The target was a muskelin N-terminal domain-containing protein from Bilateria, and the sequence used may be just one domain of it. Its binding site was built almost entirely from loops, mixing aromatic, polar and charged side chains.

Target sequence: WHLGGSDYSAESRALSYTVYKWSSYSSTYLPENILVDKPNDQSSRWSSESNYPPQFLILKLERPAIVQNITYGKYEKTHVCNLKKFKVFGGMSEENMTELLSSGLKNDFNKETFTLKHKIDEQMFPCRFIKIVPLMSWGPSFNFSIWYIELHGVEDPDVVQPCLNWYSKVSLF

The starting design was a helical minibinder of 71 residues: MEPLEHELTEEQQRLLQQAMARMTGEQANAFVRYLNSLSREEVDLILATIADDVDDFVDLFLRALRDQARR

Backbone model:
């Protein structure tokens, strides 16, 4: 309910999204496969067609949100296409995105959660789109796979709308 | 054919043979050269992927080989 700043903005939740655009895919390893966490199913993944840059997925949130975390789910076995290095971008349109994270995954079977950049000058900024850019797989020269993605953050309109109003005034002009 | 520089376990040798049986001689030579460019940990990763699904691995490798040739 109402309290200090951290309590007021603390309700983080799983954010609903669709896979909006993609650079490529191979065989039956479709982009939307990342929506379901099936760690025991090798085919439950998106795979890029090649390692030729750029490779990406663009996710569209159901509602504008302050996106705080991204979680990668993983396959339960070692695989050459398992993702090693990546970048994440986000913003209110595909044309205006900011880099939120540049990081890497361990070569293991445990889910990994990363904090995304969600503030500029102490002001939280909203996203409608999240872009994931794979850069390297653990198998040198192989294409990239992503098995499962969760996004977490704040979509409460009372929190997000003021951020949208601020962002539209400083970004557009 | 270039000799493999890594020592493999008996199981790893069997997996290597399974993958190479699905390749032409020229492709198998390229595969050995690729393996010789890798660290031991990377070779182990390759063999583990083969153990999981050899047909999937061979398709992935041959695709990567074609992509490299197009550059």
């Amino acid at each position: 309910w109402h309290l200090g700043g951290s309590d007021y903005s603390a309700e983080s939740r799983a954010l609903s999204y669709t896979v909006y655009k993609w650079s490529s895919y191979s065989s039956t390893y479709l982009p939307e496969n990342i929506l379901v966490d099936k760690p025991n199913d090798q085919s439950s993944r998106w795979s890029s067609e090649s390692n030729y840059p750029p490779q990406f997925l663009i996710l569209k949130l159901e509602r504008p949100a302050i996106v705080q975390n991204i979680t990668y789910g993983k396959y339960e076995k070692t695989h050459v296409c398992n993702l090693k290095k990546f970048k994440v971008f986000g913003g209110m349109s595909e044309e205006n995105m900011t880099e939120l994270l540049s990081s890497g995954l361990k070569n293991d079977f445990n889910k990994e959660t990363f904090t995304l950049k969600h503030k500029i000058d102490e002001q939280m900024f909203p996203c409608r789109f999240i872009k994931i850019v794979p850069l390297m797989s653990w198998g040198p020269s192989f294409n990239f796979s992503i098995w499962y993605i969760e996004l977490h953050g704040v979509e409460d309109p009372d929190v997000v709308q003021p951020c949208l109003n601020w962002y539209s005034k400083v970004s557009l002009f | 054919m270039e000799p493999l520089e890594h020592e493999l376990t008996e199981e790893q040798q069997r997996l290597l043979q399974q993958a190479m049986a699905r390749m032409t001689g020229e492709q198998a030579n390229a595969f050995v050269r690729y393996l010789n460019s890798l660290s031991r940990e990377e070779v182990d990763l390759i063999l583990a992927t083969i153990a999981d699904d050899v047909d999937d691995f061979v398709d992935l490798f041959l695709r990567a080989l074609r992509d490299q040739a197009r550059r």

Every structure and binding outcome here was computed, and none was measured.

In the starting model, binder residues from helices 2, 3 and 4 gathered around the target's P140 and F142. Helix 3 also ran along the target loop from Y75 to V80, while D56 on helix 4 reached the target's Y29, R45 and H79. Each step mutated the best design so far, the baseline, and was judged against it.

The first step was A64M, and predicted affinity improved greatly. The alanine on helix 4 had only grazed the target's S141, whereas methionine lay against both S141 and F142. The longer nonpolar side chain probably filled space beside the phenyl ring, outweighing a lost hydrogen bond between binder R71 and target N51. A64M entered the baseline.

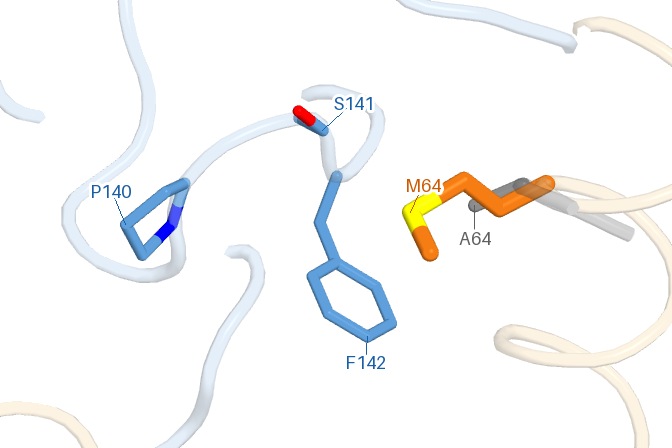
A64M beside target P140, S141 and F142, with the old side chain in gray, the new one in orange and target residues in blue. Only one of the repeated predictions is pictured each time, with dashes for its possible hydrogen bonds; the text goes by what most predictions agree on, which may be fewer bonds.

Next came R63K with Q68E, both on helix 4, and by the model's reckoning the variant bound about as well as the baseline. R63 had skimmed the target's S26 and S27, while lysine met target E49 with a salt bridge and a backbone hydrogen bond. Position 68 stayed at the fringe, near target S141. The new polar contacts brought no net gain, perhaps because water competes well for exposed charges, and neither mutation was kept.

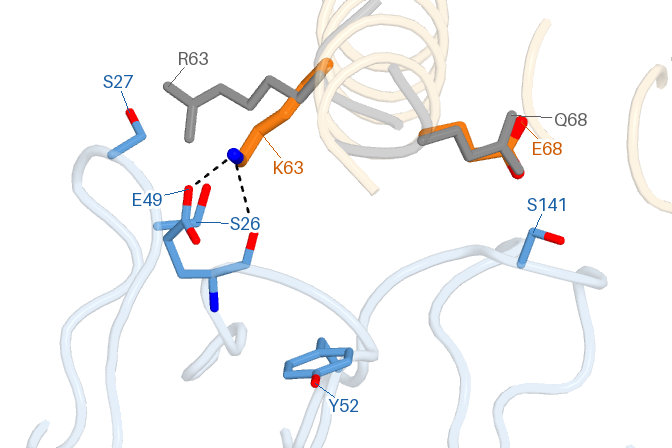
R63K and Q68E with target S26, S27, E49, Y52 and S141.

Introducing D52Y into helix 3 decreased the predicted affinity. The aspartate had hydrogen-bonded to the target's Y75 and formed a salt bridge with K77. Tyrosine spread over target Y75, K77, T78 and H79 and bonded to the T78 backbone, but binder A48 lost its contact with T78, and binder D56 its bond to target Q42. Broader coverage apparently could not repay the lost charge pair and these disturbances, so D52 stayed.

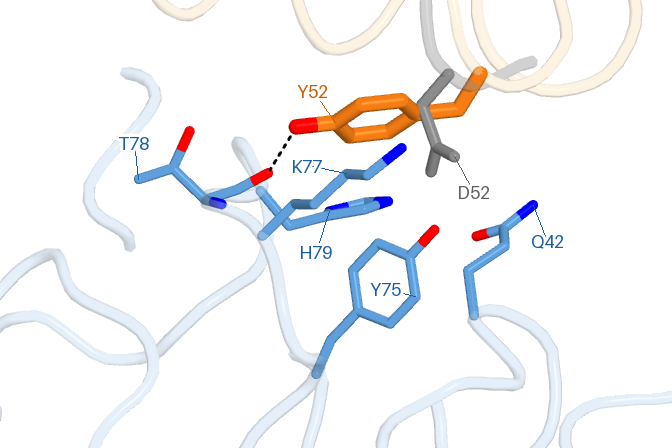
D52Y with target Q42, Y75, K77, T78 and H79.

For D56T, on helix 4, computed affinity was severely compromised. The carboxylate had held a salt bridge with the target's R45 and hydrogen bonds with Y29, Q42 and H79. Threonine, neutral and branched close to the backbone, kept none of these bonds, which likely explained the drop. The baseline was retained.

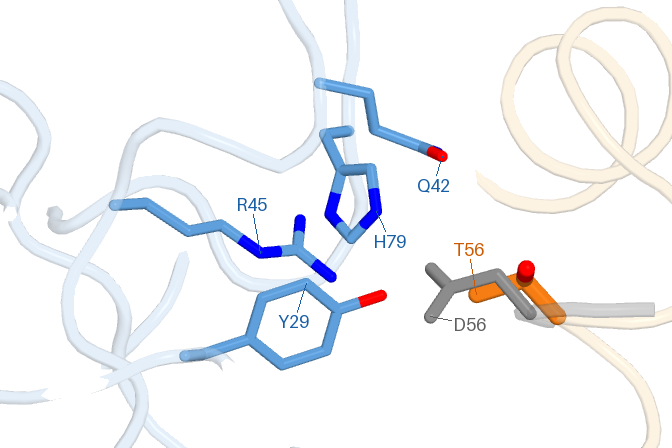
D56T with target Y29, Q42, R45 and H79.

The Y34L variant, altered on helix 2, was modelled as a weaker binder than the baseline. Tyrosine had done two jobs, bonding to the backbone of the target's P140 and resting against F142. Leucine, shorter and lacking a hydroxyl, found no consistent contact. Elsewhere, the hydrogen bond to target Q42 passed from binder D56 to D53. The mutation was dropped.

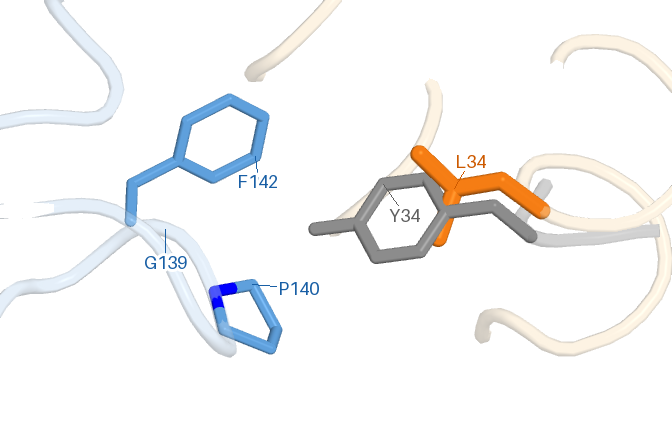
Y34L with target G139, P140 and F142.

Introducing E42D and L60A together increased the predicted affinity. On helix 3, the shorter acid still lay against the target's P140. On helix 4, alanine kept the leucine's contact with target F142 but gave up C81. Around them, binder F57 gained target V80, and binder D53 bonded to target Q42, which D56 now touched without a hydrogen bond. Less bulk may have let the helices settle differently, though neither mutation was tested alone. Both joined A64M in the baseline.

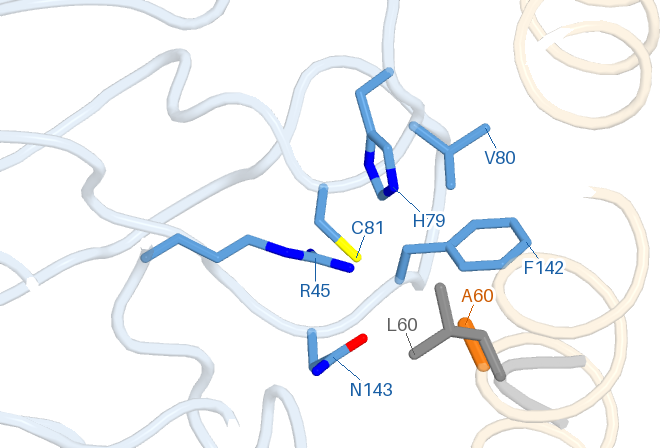
L60A with target R45, H79, V80, C81, F142 and N143.

With R63K and R71N, predicted affinity fell sharply. In the new baseline, R63 rested on the target's S26 and E49, and the terminal R71 lay against target Y52 and was again bonded to N51. Lysine once more formed its salt bridge and backbone bond with E49, while asparagine kept Y52 but lost N51. On helix 3, binder D52 gained packing against target K77, but L45 and A48 left target T78, and T49 left target H79. That loosening may have mattered alongside the local changes. Both arginines stayed.

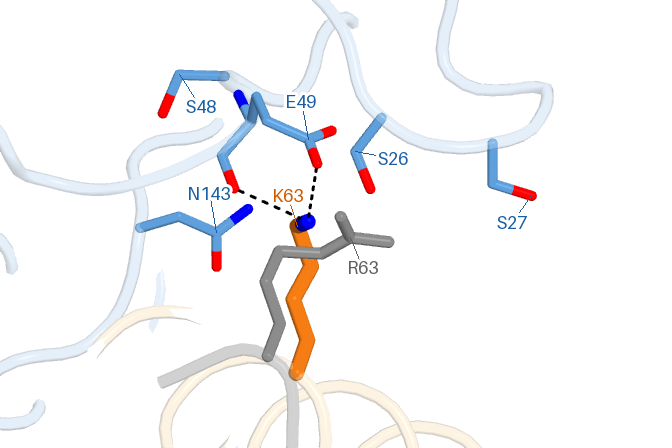
R63K with target S26, S27, S48, E49 and N143.

By the model's reckoning, Y34H with F57Y gave a far weaker binder than the baseline. Histidine scarcely reached the target's P140 and F142, and the backbone hydrogen bond disappeared. Tyrosine at 57 kept target V80 and F142 but brought a hydroxyl into nonpolar surroundings. Binder I46 also lost F142, and R71 lost target Y52. New contacts from binder L45 to target H79 and binder R66 to target E49 evidently did not compensate. Either mutation could have been responsible, and both were discarded.

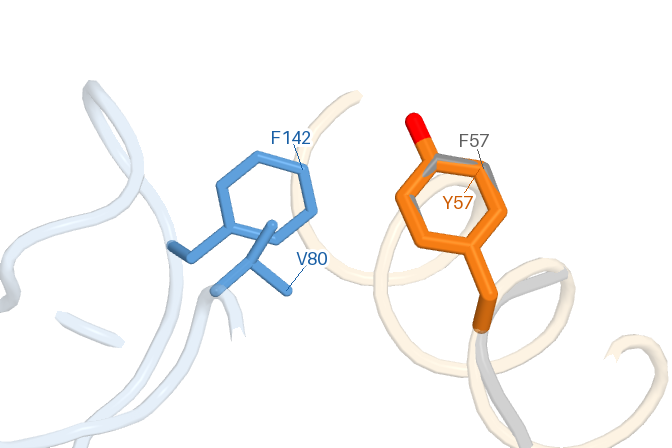
F57Y with target V80 and F142.

Putting L38T and D56V into the binder greatly decreased its expected affinity. L38, in the loop before helix 3, had leaned on the target's P140, which threonine hardly reached. Valine at 56 still touched target Q42 but could not bond with Y29, R45 or H79. Binder I46 lost target F142, and D53 its bond to Q42. The earlier D56T result suggested that removing the carboxylate could explain much of the fall. Neither mutation was carried forward.

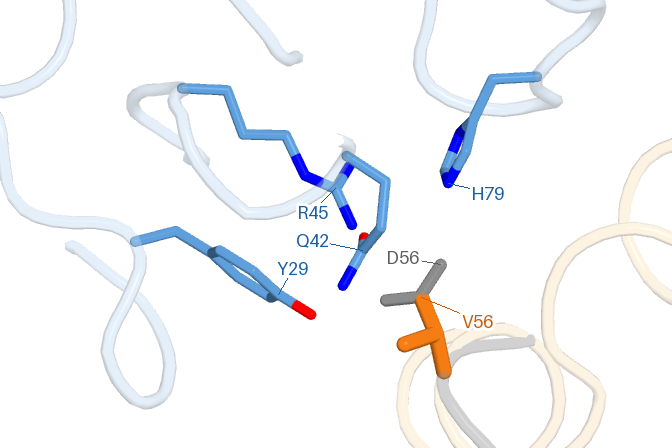
D56V with target Y29, Q42, R45 and H79.

For D56S with F57L, modelled affinity was heavily compromised. Serine managed a hydrogen bond to the target's R45, but without the charge pairing or the bonds to Y29 and H79. Leucine preserved the contacts with target V80 and F142, while binder I46 gained V80 and binder F61 lost F142. A small hydroxyl seemed a poor substitute for the carboxylate, although losing the ring at 57 may have contributed. The baseline stood.

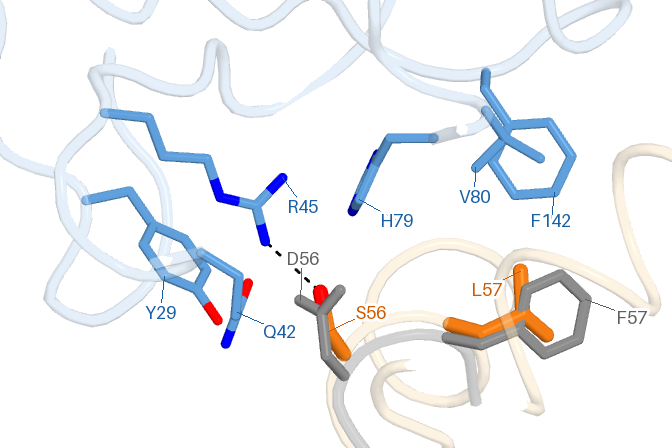
D56S and F57L with target Y29, Q42, R45, H79, V80 and F142.

The variant carrying R63L and D67L on helix 4 was predicted to bind far more weakly than the baseline. Position 63 lost the target's S26, position 67 went from glancing contacts to real packing, and both leucines ended up against target E49. Binder A48 also came away from target T78. Flanking a glutamate with nonpolar groups while removing a nearby positive charge was plausibly costly, and the pair was rejected.

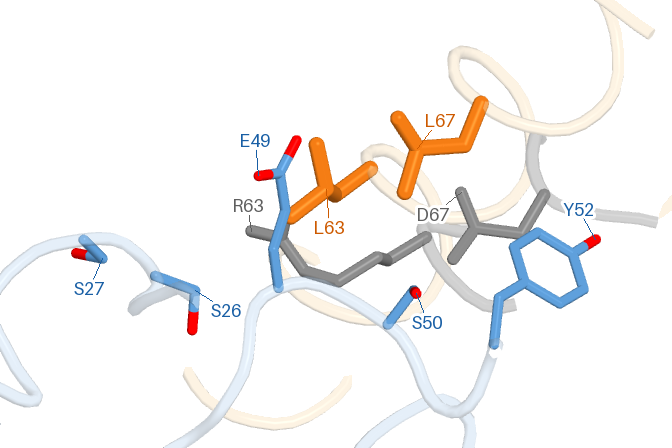
R63L and D67L with target S26, S27, E49, S50 and Y52.

Introducing D56T again, now on the baseline containing E42D and L60A, greatly decreased the computed affinity. This time the model could not place the variant reliably, so there were no new contacts to interpret. The aspartate's bonds to the target's Y29, R45 and H79 were presumably still needed, and D56 remained.

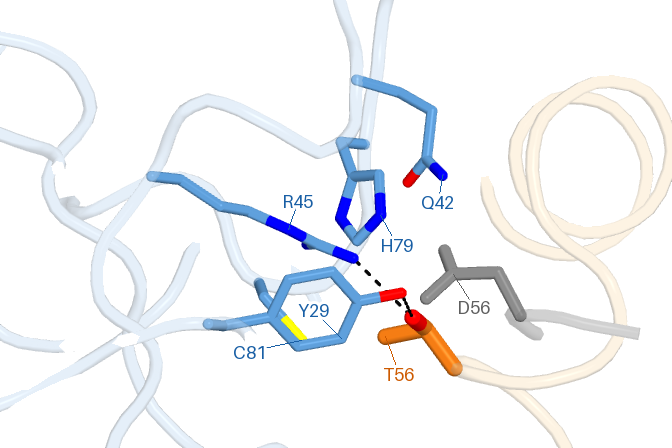
D56T with target Y29, Q42, R45, H79 and C81.

With M64N and Q68T, predicted affinity dropped steeply. Asparagine made a hydrogen bond to the backbone of the target's S141 but surrendered the methionine's packing against S141 and F142. Position 68 was marginal before and after. Given the effect of A64M alone, the loss of nonpolar cover at 64 was the likelier cause, though this step did not separate the two. Neither was kept.

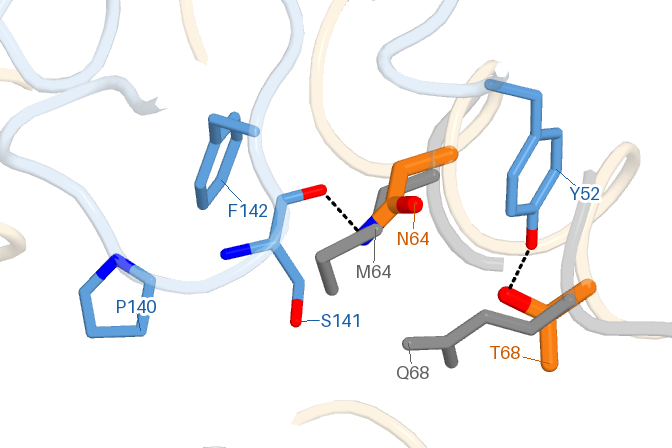
M64N and Q68T with target Y52, P140, S141 and F142.

The model judged Y34L with L45Q a much weaker binder than the baseline. Leucine at 34 again lost the bond to the target's P140 and only brushed F142. On helix 3, glutamine retained the contacts with target T78 and W138 and added a hydrogen bond to N107. Since Y34L had already been unfavorable alone, the share owed to a polar side chain at 45 was uncertain. The baseline was unchanged.

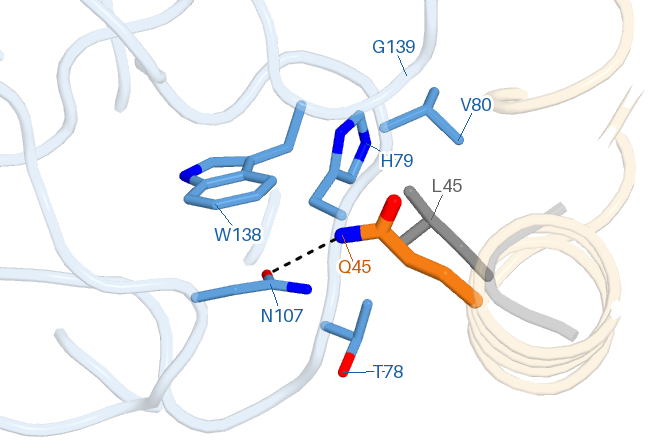
L45Q with target T78, H79, V80, N107, W138 and G139.

Introducing D56F greatly decreased the predicted affinity. No trustworthy bound arrangement emerged, so the explanation rested on chemistry. A bulky phenyl ring could neither pair with the target's R45 nor replace the hydrogen bonds to Y29 and H79, and it may also have crowded them. The mutation was set aside.

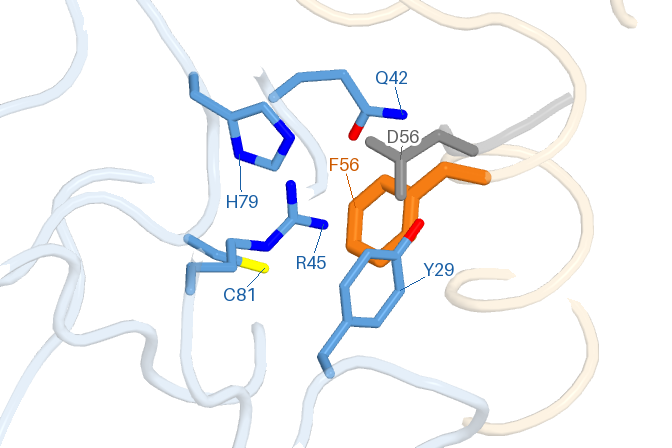
D56F with target Y29, Q42, R45, H79 and C81.

For Y34F with R63Q, computed affinity was severely compromised. Phenylalanine kept its ring against the target's F142 but had no hydroxyl to offer the P140 backbone. Glutamine still touched target E49, though it lost S26 and the positive charge. The result was consistent with the tyrosine hydroxyl mattering, but the two effects could not be separated, and neither mutation was adopted.

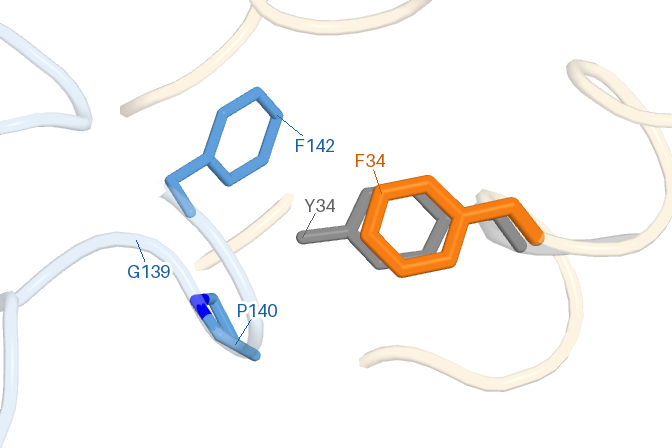
Y34F with target G139, P140 and F142.

The best design overall carried E42D, L60A and A64M, and was predicted to bind far better than the start: MEPLEHELTEEQQRLLQQAMARMTGEQANAFVRYLNSLSREDVDLILATIADDVDDFVDAFLRMLRDQARR

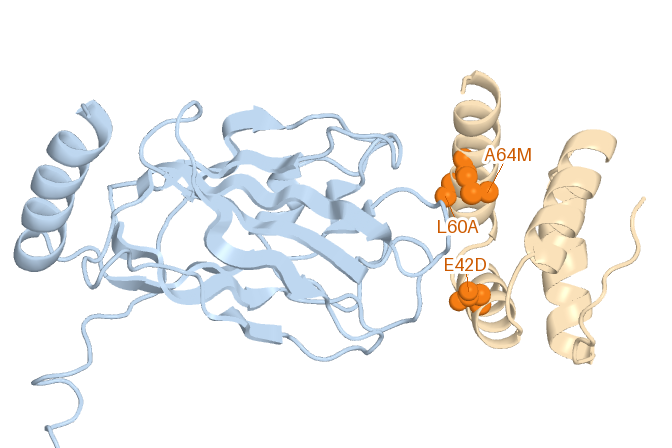
The final complex, with the target in pale blue, the binder in pale orange and the side chains changed by E42D, L60A and A64M as orange spheres.

Taken together, the predictions favored a binder that combined a charged anchor with nonpolar cover around the target's P140 and F142. The anchor was aspartate at binder position 56, facing target Y29, R45 and H79, and every variant with a neutral residue there fared far worse. The cover came from binder Y34, which also bonded to the P140 backbone, and a long nonpolar side chain at 64, supported by L38, I46, F57 and F61. Aspartate was preferred to tyrosine at binder position 52, beside target K77. Shorter side chains at 42 and 60 were favored as a pair, and no variant replacing R63 improved on its baseline. The models argued against removing the carboxylate at 56, replacing Y34, making position 64 short and polar, or setting leucines against target E49. An added hydrogen bond or salt bridge was not enough to raise predicted affinity in variants that gave up these established contacts.